# Nanobody variants against a bacterial plasmid stabilization protein

The target is a bacterial plasmid stabilization system protein. The site is a mostly helical surface where acidic side chains lie among aromatic and aliphatic ones.

Target sequence: MKYNVFFLSDAEEDLYEIFNYKAKNDSVIKADKLLNNIEEVCKSLSNLPNKGHIPPELECISILDYKEIHHLPYRIIYQIINNNVYIHCILDGRRDIQEILLHRLLR

Starting nanobody: EVQLVESGGGLVQPGRSLTLSCAASGFAFSIYNMGWYRQAPGKQRELVAAISDGGTYYADSVKGRFTISRDNAKNSIYLQMNSLRPEDTALYYCAAARPYNSKKLYWGQGTQVTVSS

Here is the predicted structure of the unmutated complex.
């Protein structure tokens, strides 16, 4: 069984920001390669939706509904509901992202 | 630098055919969703046809008459326009967008198609 993978609006904005930063500082071609790799990692959840782990920032406050996979340095936070995978966040893991996660996921 | 260059527009009589081409450069062409938009004077720009890995889309007004195709080896898309009508008269634009990042569209300069006697 394959799951449908959806990028929610926050995640689409994250991809837009990652693209623009990379395109400005390197090139559009390199930005395309980076985003393609991130998107392929996200699409792999269609076959293996449970391969992620619970983000430590959420686990420590007993929020267990989200999972995380990586394309280093990026952390990809997602949620499985029925046969769908919803990508909530795609964030640079070198940043302190705890506040962003709490703001987006618990608002 | 991203470039989309349309060609193939012109003046044609109703009922005739025309093929538009769009040559792309400066981005990883094969992973982008590509499309044709048009804008007639005094009207909003509208999506005419689109092509992605998931298939093709056509506006109701052009279904059965227009065919979009893509050639990844030539970094190009095409719009075959058959049975042209005066209401197809417009400036036709090539557009490119990444999948999953629909807020950024790259646009060409447009090619004019005029259908009249």

The complexes are models and the binding outcomes are predictions drawn from them, so nothing here is measured. Numbering is sequential along each chain and follows no antibody scheme.

At the start, the binder's CDR1 loop gathers around target Asp32, while CDR3 runs across target Phe7, Tyr16, Phe19 and Leu35 and meets Glu13, Asp32 and Glu39. Each design is built on the running best, initially this nanobody, and compared with it.

## Serine 102 to proline

Replacing serine 102 with proline in CDR3 is predicted to diminish binding. The serine has no steady target contact, so lost contacts cannot explain why the model places this variant without confidence. Proline may restrict the loop unfavorably in this sequence.

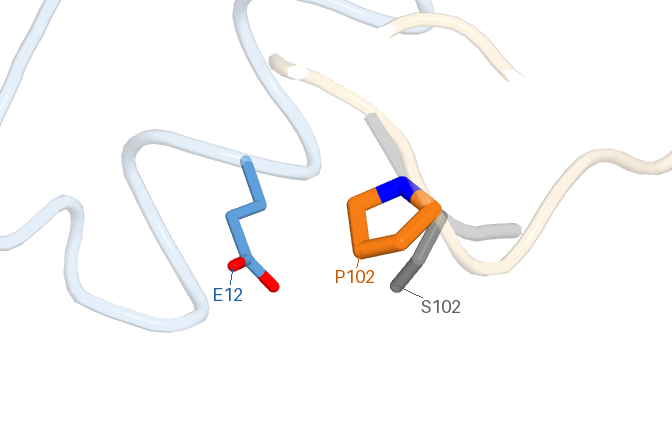
Serine 102 to proline, laid onto the earlier pose near target Glu12, with the old side chain gray, the new one orange and the target blue. Each close-up shows one of several predicted models, with close polar atoms joined by dashes; only those that persist from model to model count as bonds in the text.

## Phenylalanine 27 to tyrosine, arginine 98 to glycine

This design changes phenylalanine 27 to tyrosine and arginine 98 to glycine, and is expected to be a much weaker binder. In CDR1, Phe27 only grazes the target, whereas Arg98 in CDR3 lies against target Phe19 and Leu35 and forms salt bridges with Asp32 and Glu39. No reliable pose remains. Losing the arginine is the likelier cause, though the pair does not isolate it.

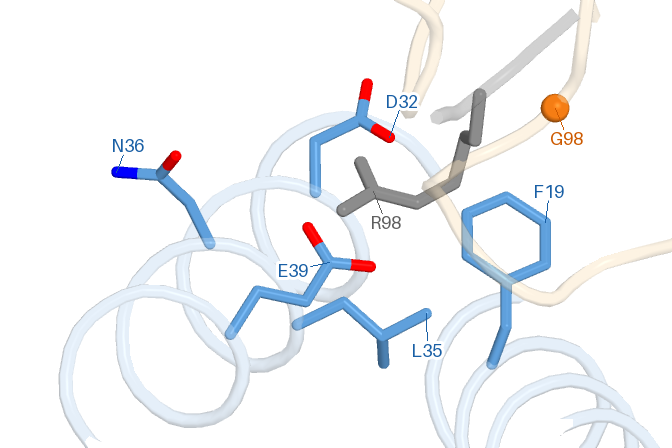
Arginine 98 to glycine on the earlier pose, with target Phe19, Asp32, Leu35 and Glu39.

## Tyrosine 100 to histidine

Changing tyrosine 100 to histidine is predicted to be strongly deleterious. This CDR3 tyrosine rests against target Phe7, Glu39 and Lys43, and the variant cannot be placed with confidence. A smaller, more polar ring probably covers that patch poorly.

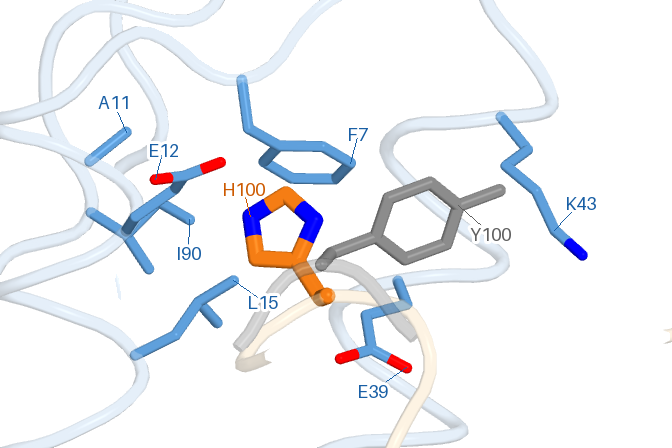
Tyrosine 100 to histidine on the earlier pose, with target Phe7, Glu39 and Lys43.

## Tyrosine 100 to glycine

With tyrosine 100 changed to glycine, the nanobody is far less likely to bind, by the model. The pose is again uncertain. Glycine removes the ring that meets target Phe7 and may also loosen the loop.

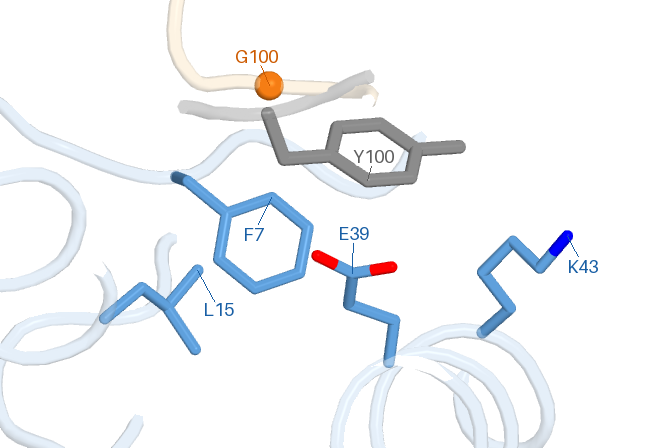
Tyrosine 100 to glycine on the earlier pose, with target Phe7, Leu15, Glu39 and Lys43.

## Lysine 103 to aspartate, lysine 104 to glutamate

Together, lysine 103 to aspartate and lysine 104 to glutamate are predicted to diminish binding sharply. In CDR3, Lys103 pairs with target Glu13 and Lys104 leans on target Tyr16. The variant has no dependable pose, plausibly because an acidic surface repels two new carboxylates, though their shares cannot be separated.

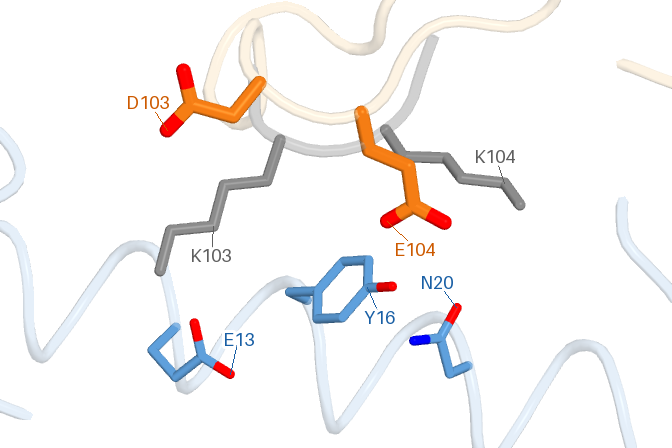
Lysine 103 to aspartate and lysine 104 to glutamate on the earlier pose, with target Glu13 and Tyr16.

## Asparagine 101 to aspartate

Replacing asparagine 101 with aspartate is expected to give a much weaker binder. Asn101 in CDR3 sits against target Tyr16, and the model finds no convincing arrangement for the variant. The shape hardly changes, which points to the cost of a negative charge near target Glu12 and Glu13. The starting nanobody remains the running best.

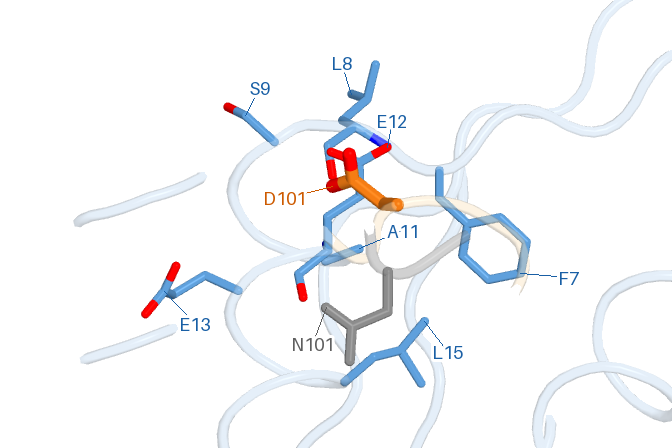
Asparagine 101 to aspartate on the earlier pose, with target Glu12, Glu13 and Leu15.

## Asparagine 101 to valine

Changing asparagine 101 to valine is predicted to boost binding, and this design becomes the running best. Valine keeps the contact with target Tyr16 and adds Leu15, while binder Arg98 gains a hydrogen bond to the backbone of target Asp32. A nonpolar side chain seems to suit this leucine and aromatic ring better than an amide or carboxylate, both costly to strip of water.

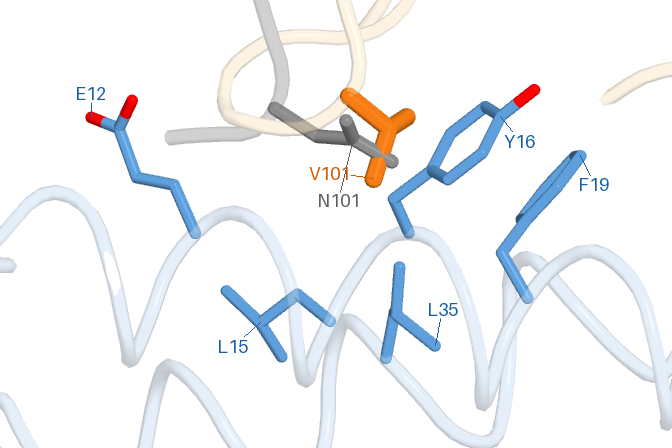
Asparagine 101 to valine, with target Leu15, Tyr16 and Phe19.

## Isoleucine 31 to aspartate, tyrosine 57 to phenylalanine

The combination of isoleucine 31 to aspartate and tyrosine 57 to phenylalanine is predicted to be neutral. In CDR1, position 31 trades packing against target Asp32 for a hydrogen bond to Asn36, perhaps an even exchange. Position 57 in CDR2 makes no lasting contact with either ring. Neither replacement is kept.

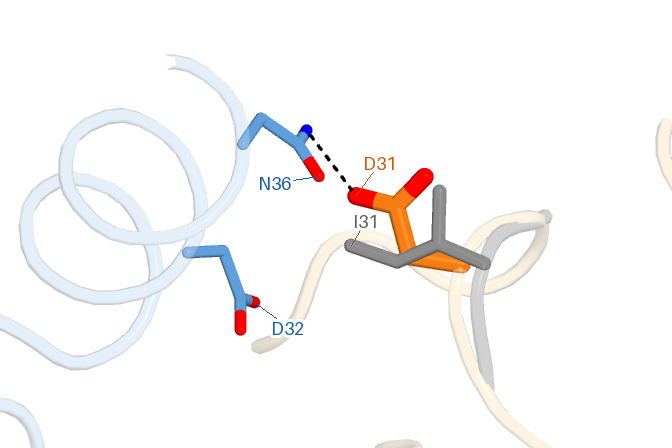
Isoleucine 31 to aspartate, with target Asp32 and Asn36.

## Tyrosine 32 to arginine

By the model, changing tyrosine 32 to arginine in CDR1 makes binding far less likely. Binder Tyr32 both packs against target Asp32 and hydrogen-bonds to it. Arginine offers a complementary charge yet yields no reliable pose, suggesting that the ring's fit and its hydroxyl matter more.

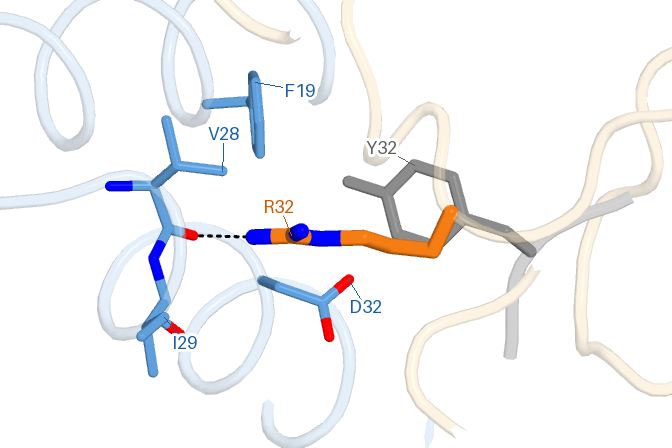
Binder tyrosine 32 to arginine, with target Phe19, Val28, Ile29 and Asp32.

## Lysine 103 to histidine

Replacing lysine 103 with histidine leaves predicted binding about the same, and the lysine stays. Histidine still lies against target Tyr16 but gives up the salt bridge to Glu13, so that ion pair appears to contribute little.

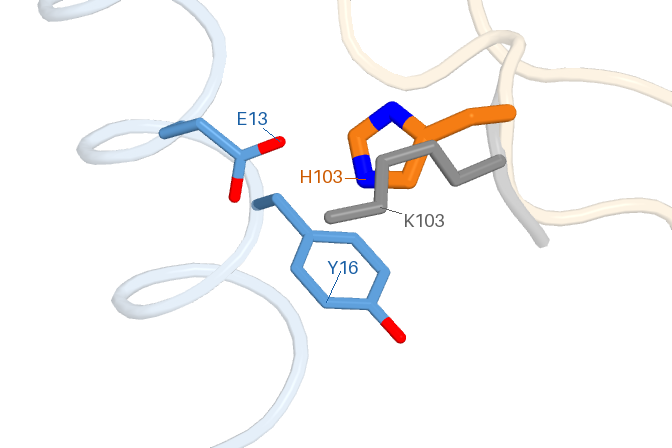
Lysine 103 to histidine, with target Glu13 and Tyr16.

## Serine 102 to proline, lysine 104 to isoleucine

Pairing serine 102 to proline with lysine 104 to isoleucine is predicted to be beneficial, and both join Val101 in the running best. Pro102 meets target Glu12, where serine had no steady partner. Ile104 loses the lysine's slight touch on target Tyr16, but binder Leu105 now settles against Tyr16 and Phe19. The binder also gives up the Lys103 salt bridge and Arg98's hydrogen bond to the target backbone.

The loop seems to resettle in favor of nonpolar packing. Proline alone is predicted to be deleterious in the starting sequence, so its effect may depend on Val101 or Ile104, or the isoleucine may supply the gain.

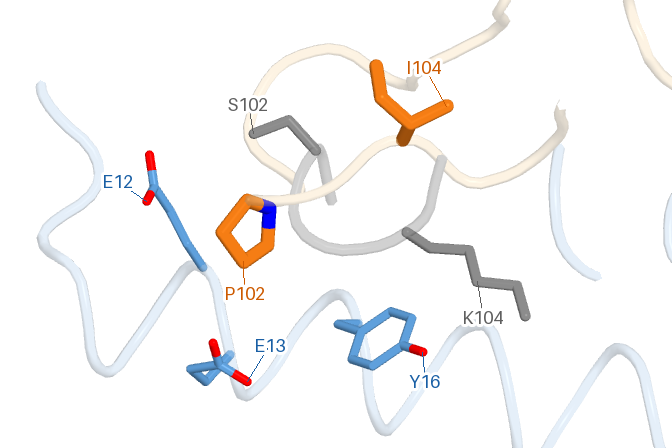
Serine 102 to proline and lysine 104 to isoleucine, the old binder laid onto the new pose, with target Glu12, Glu13 and Tyr16.

## Isoleucine 31 to serine

With isoleucine 31 changed to serine, the design is expected to be a stronger binder and becomes the running best. Isoleucine only brushes target Asp32 and Asn36, whereas serine hydrogen-bonds to Asn36. Aspartate makes that bond without a predicted gain, possibly because its charge sits beside target Asp32, although that design also differs elsewhere.

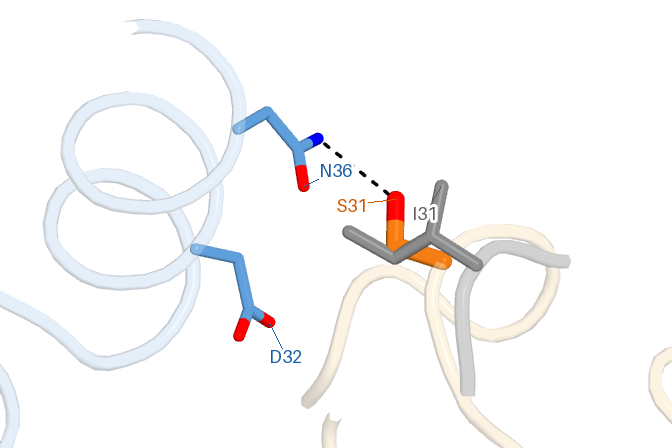
Isoleucine 31 to serine, with target Asp32 and Asn36.

## Arginine 98 to aspartate

Changing arginine 98 to aspartate is predicted to diminish binding severely. The arginine now hydrogen-bonds to target Asn36, besides bridging Asp32 and Glu39 and covering Phe19 and Leu35. The variant has no trustworthy pose, probably because aspartate is too short for that packing and puts a negative charge between two acids.

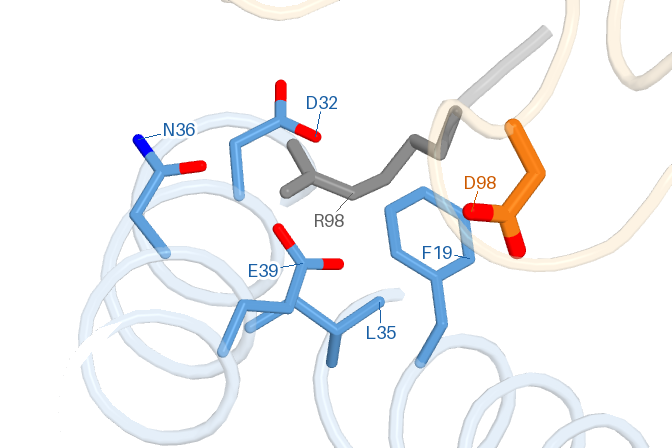
Arginine 98 to aspartate on the earlier pose, with target Phe19, Asp32, Leu35, Asn36 and Glu39.

## Arginine 98 to aspartate, tyrosine 100 to arginine

A design combining arginine 98 to aspartate with tyrosine 100 to arginine is far less likely to bind, by the model. It removes both the side chain that bridges target Asp32 and Glu39 and the ring against Phe7, leaving the pose uncertain. An arginine two positions along evidently does not compensate.

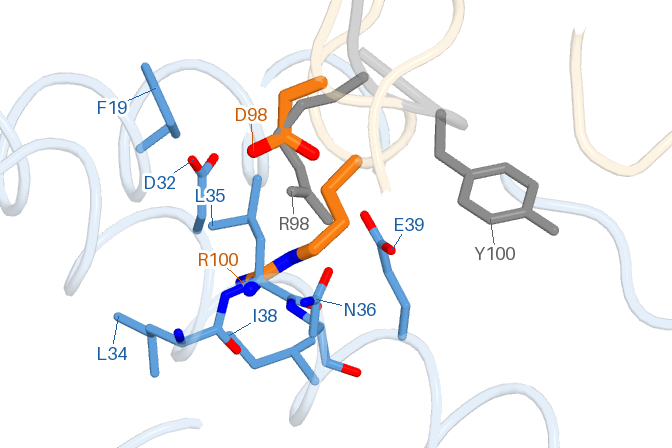
Arginine 98 to aspartate and tyrosine 100 to arginine on the earlier pose, with target Asp32, Leu35 and Glu39.

## Tyrosine 106 to phenylalanine

Replacing tyrosine 106 with phenylalanine in CDR3 is predicted to be neutral, and the tyrosine is retained. Phenylalanine turns a glancing contact with target Phe19 and Val28 into packing, but binder Lys103 loses a hydrogen bond to target Tyr16. The two effects may cancel.

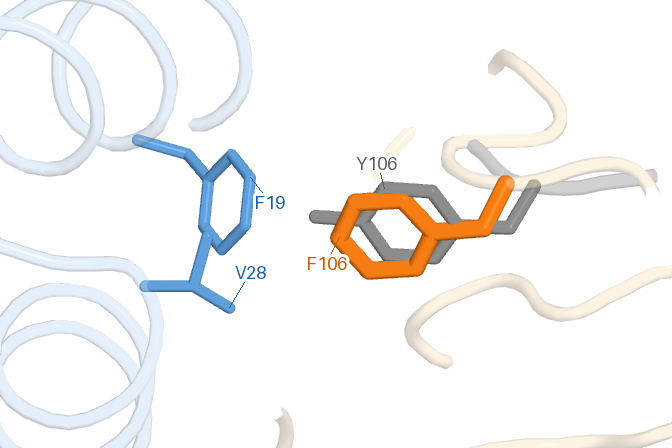
Tyrosine 106 to phenylalanine, with target Phe19 and Val28.

## Phenylalanine 27 to histidine

Changing phenylalanine 27 to histidine is predicted to be strongly deleterious. Phenylalanine skims target Val28, Ile29 and Asp32, while histidine packs against the first two and hydrogen-bonds to the third. CDR3 also gains contacts with target Glu13, Tyr16 and Lys43. However, binder Val2 leaves target Val28, and binder Ala28 loses its packing and backbone hydrogen bond to target Asp32. The original seating of CDR1 may be worth more than the added contacts.

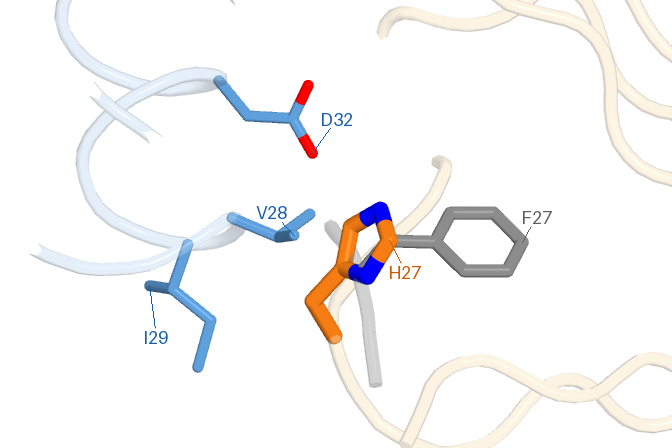
Phenylalanine 27 to histidine, with target Val28, Ile29 and Asp32.

## Phenylalanine 27 to leucine

With phenylalanine 27 changed to leucine, the design is expected to bind about as well, and it is not carried forward. Leucine makes the same light contacts, and binder Tyr106 gains packing against target Phe19. Taken with the histidine result, this suggests that hydrophobic bulk matters more here than a ring.

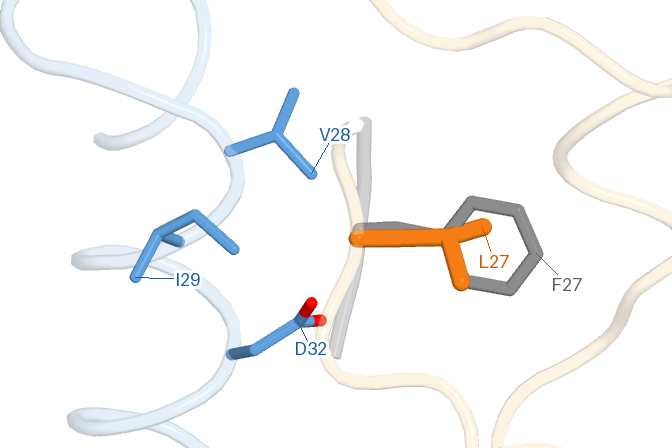
Phenylalanine 27 to leucine, with target Val28, Ile29 and Asp32.

## Lysine 103 to tyrosine

Replacing lysine 103 with tyrosine is predicted to be neutral, so the running best stands. Both side chains rest on target Tyr16, but tyrosine shifts the hydrogen bond from Tyr16 to Glu13 and packs there too. The position seems able to exchange polar partners at little cost.

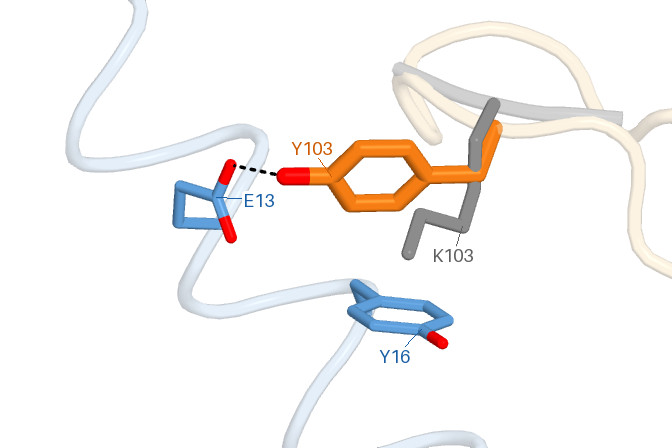
Lysine 103 to tyrosine, with target Glu13 and Tyr16.

## Alanine 28 to glutamate, tyrosine 32 to asparagine

Changing alanine 28 to glutamate and tyrosine 32 to asparagine is expected to give a much weaker binder. Binder Glu28 keeps alanine's contacts with target Asp32 and adds Lys33, while binder Asn32 keeps tyrosine's hydrogen bond but not its packing. Binder Ser31 now touches target Asn36 without a hydrogen bond, and binder Arg98 leaves target Phe19. New CDR3 contacts with target Glu13 and Tyr16 do not make up the difference. The missing ring, the added charge near target Asp32, or both could be responsible.

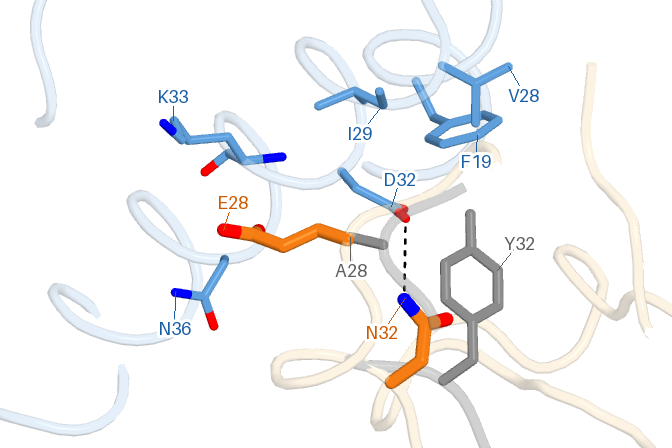
Alanine 28 to glutamate and tyrosine 32 to asparagine, with target Phe19, Asp32, Lys33 and Asn36.

## The overall best design and what the target wants

The overall best design carries isoleucine 31 to serine, asparagine 101 to valine, serine 102 to proline and lysine 104 to isoleucine. It is expected to be a much stronger binder than the start, and its interface is modeled with confidence.

Final nanobody: EVQLVESGGGLVQPGRSLTLSCAASGFAFSSYNMGWYRQAPGKQRELVAAISDGGTYYADSVKGRFTISRDNAKNSIYLQMNSLRPEDTALYYCAAARPYVPKILYWGQGTQVTVSS

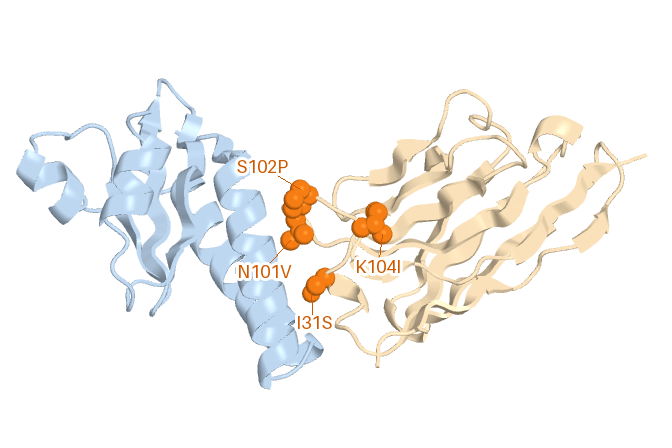
The whole final complex, with the target pale blue, the binder pale orange and the side chains that differ from the start as orange spheres.

The predictions favor an interface carried by three binder side chains. Arg98 spans target Asp32 and Glu39 while covering Phe19 and Leu35, Tyr100 sets a large ring against target Phe7, and Tyr32 holds target Asp32 alongside the backbone of binder Ala28.

Around these, they favor a hydrophobic residue at binder position 27, a small neutral hydrogen-bonding one at 31 and a compact nonpolar one at 101. Pro102 and Ile104 are supported as a pair alongside Val101, with Leu105 lying on target Tyr16 and Phe19. Binder position 103 accepts lysine, histidine or tyrosine, and 106 accepts tyrosine or phenylalanine.

The predictions disfavor acidic replacements at 98, at 101 or at 103 and 104 together, histidine at 27, and the tested replacements of Tyr32 and Tyr100. Extra contacts elsewhere are not expected to repay a disturbed fit around target Asp32.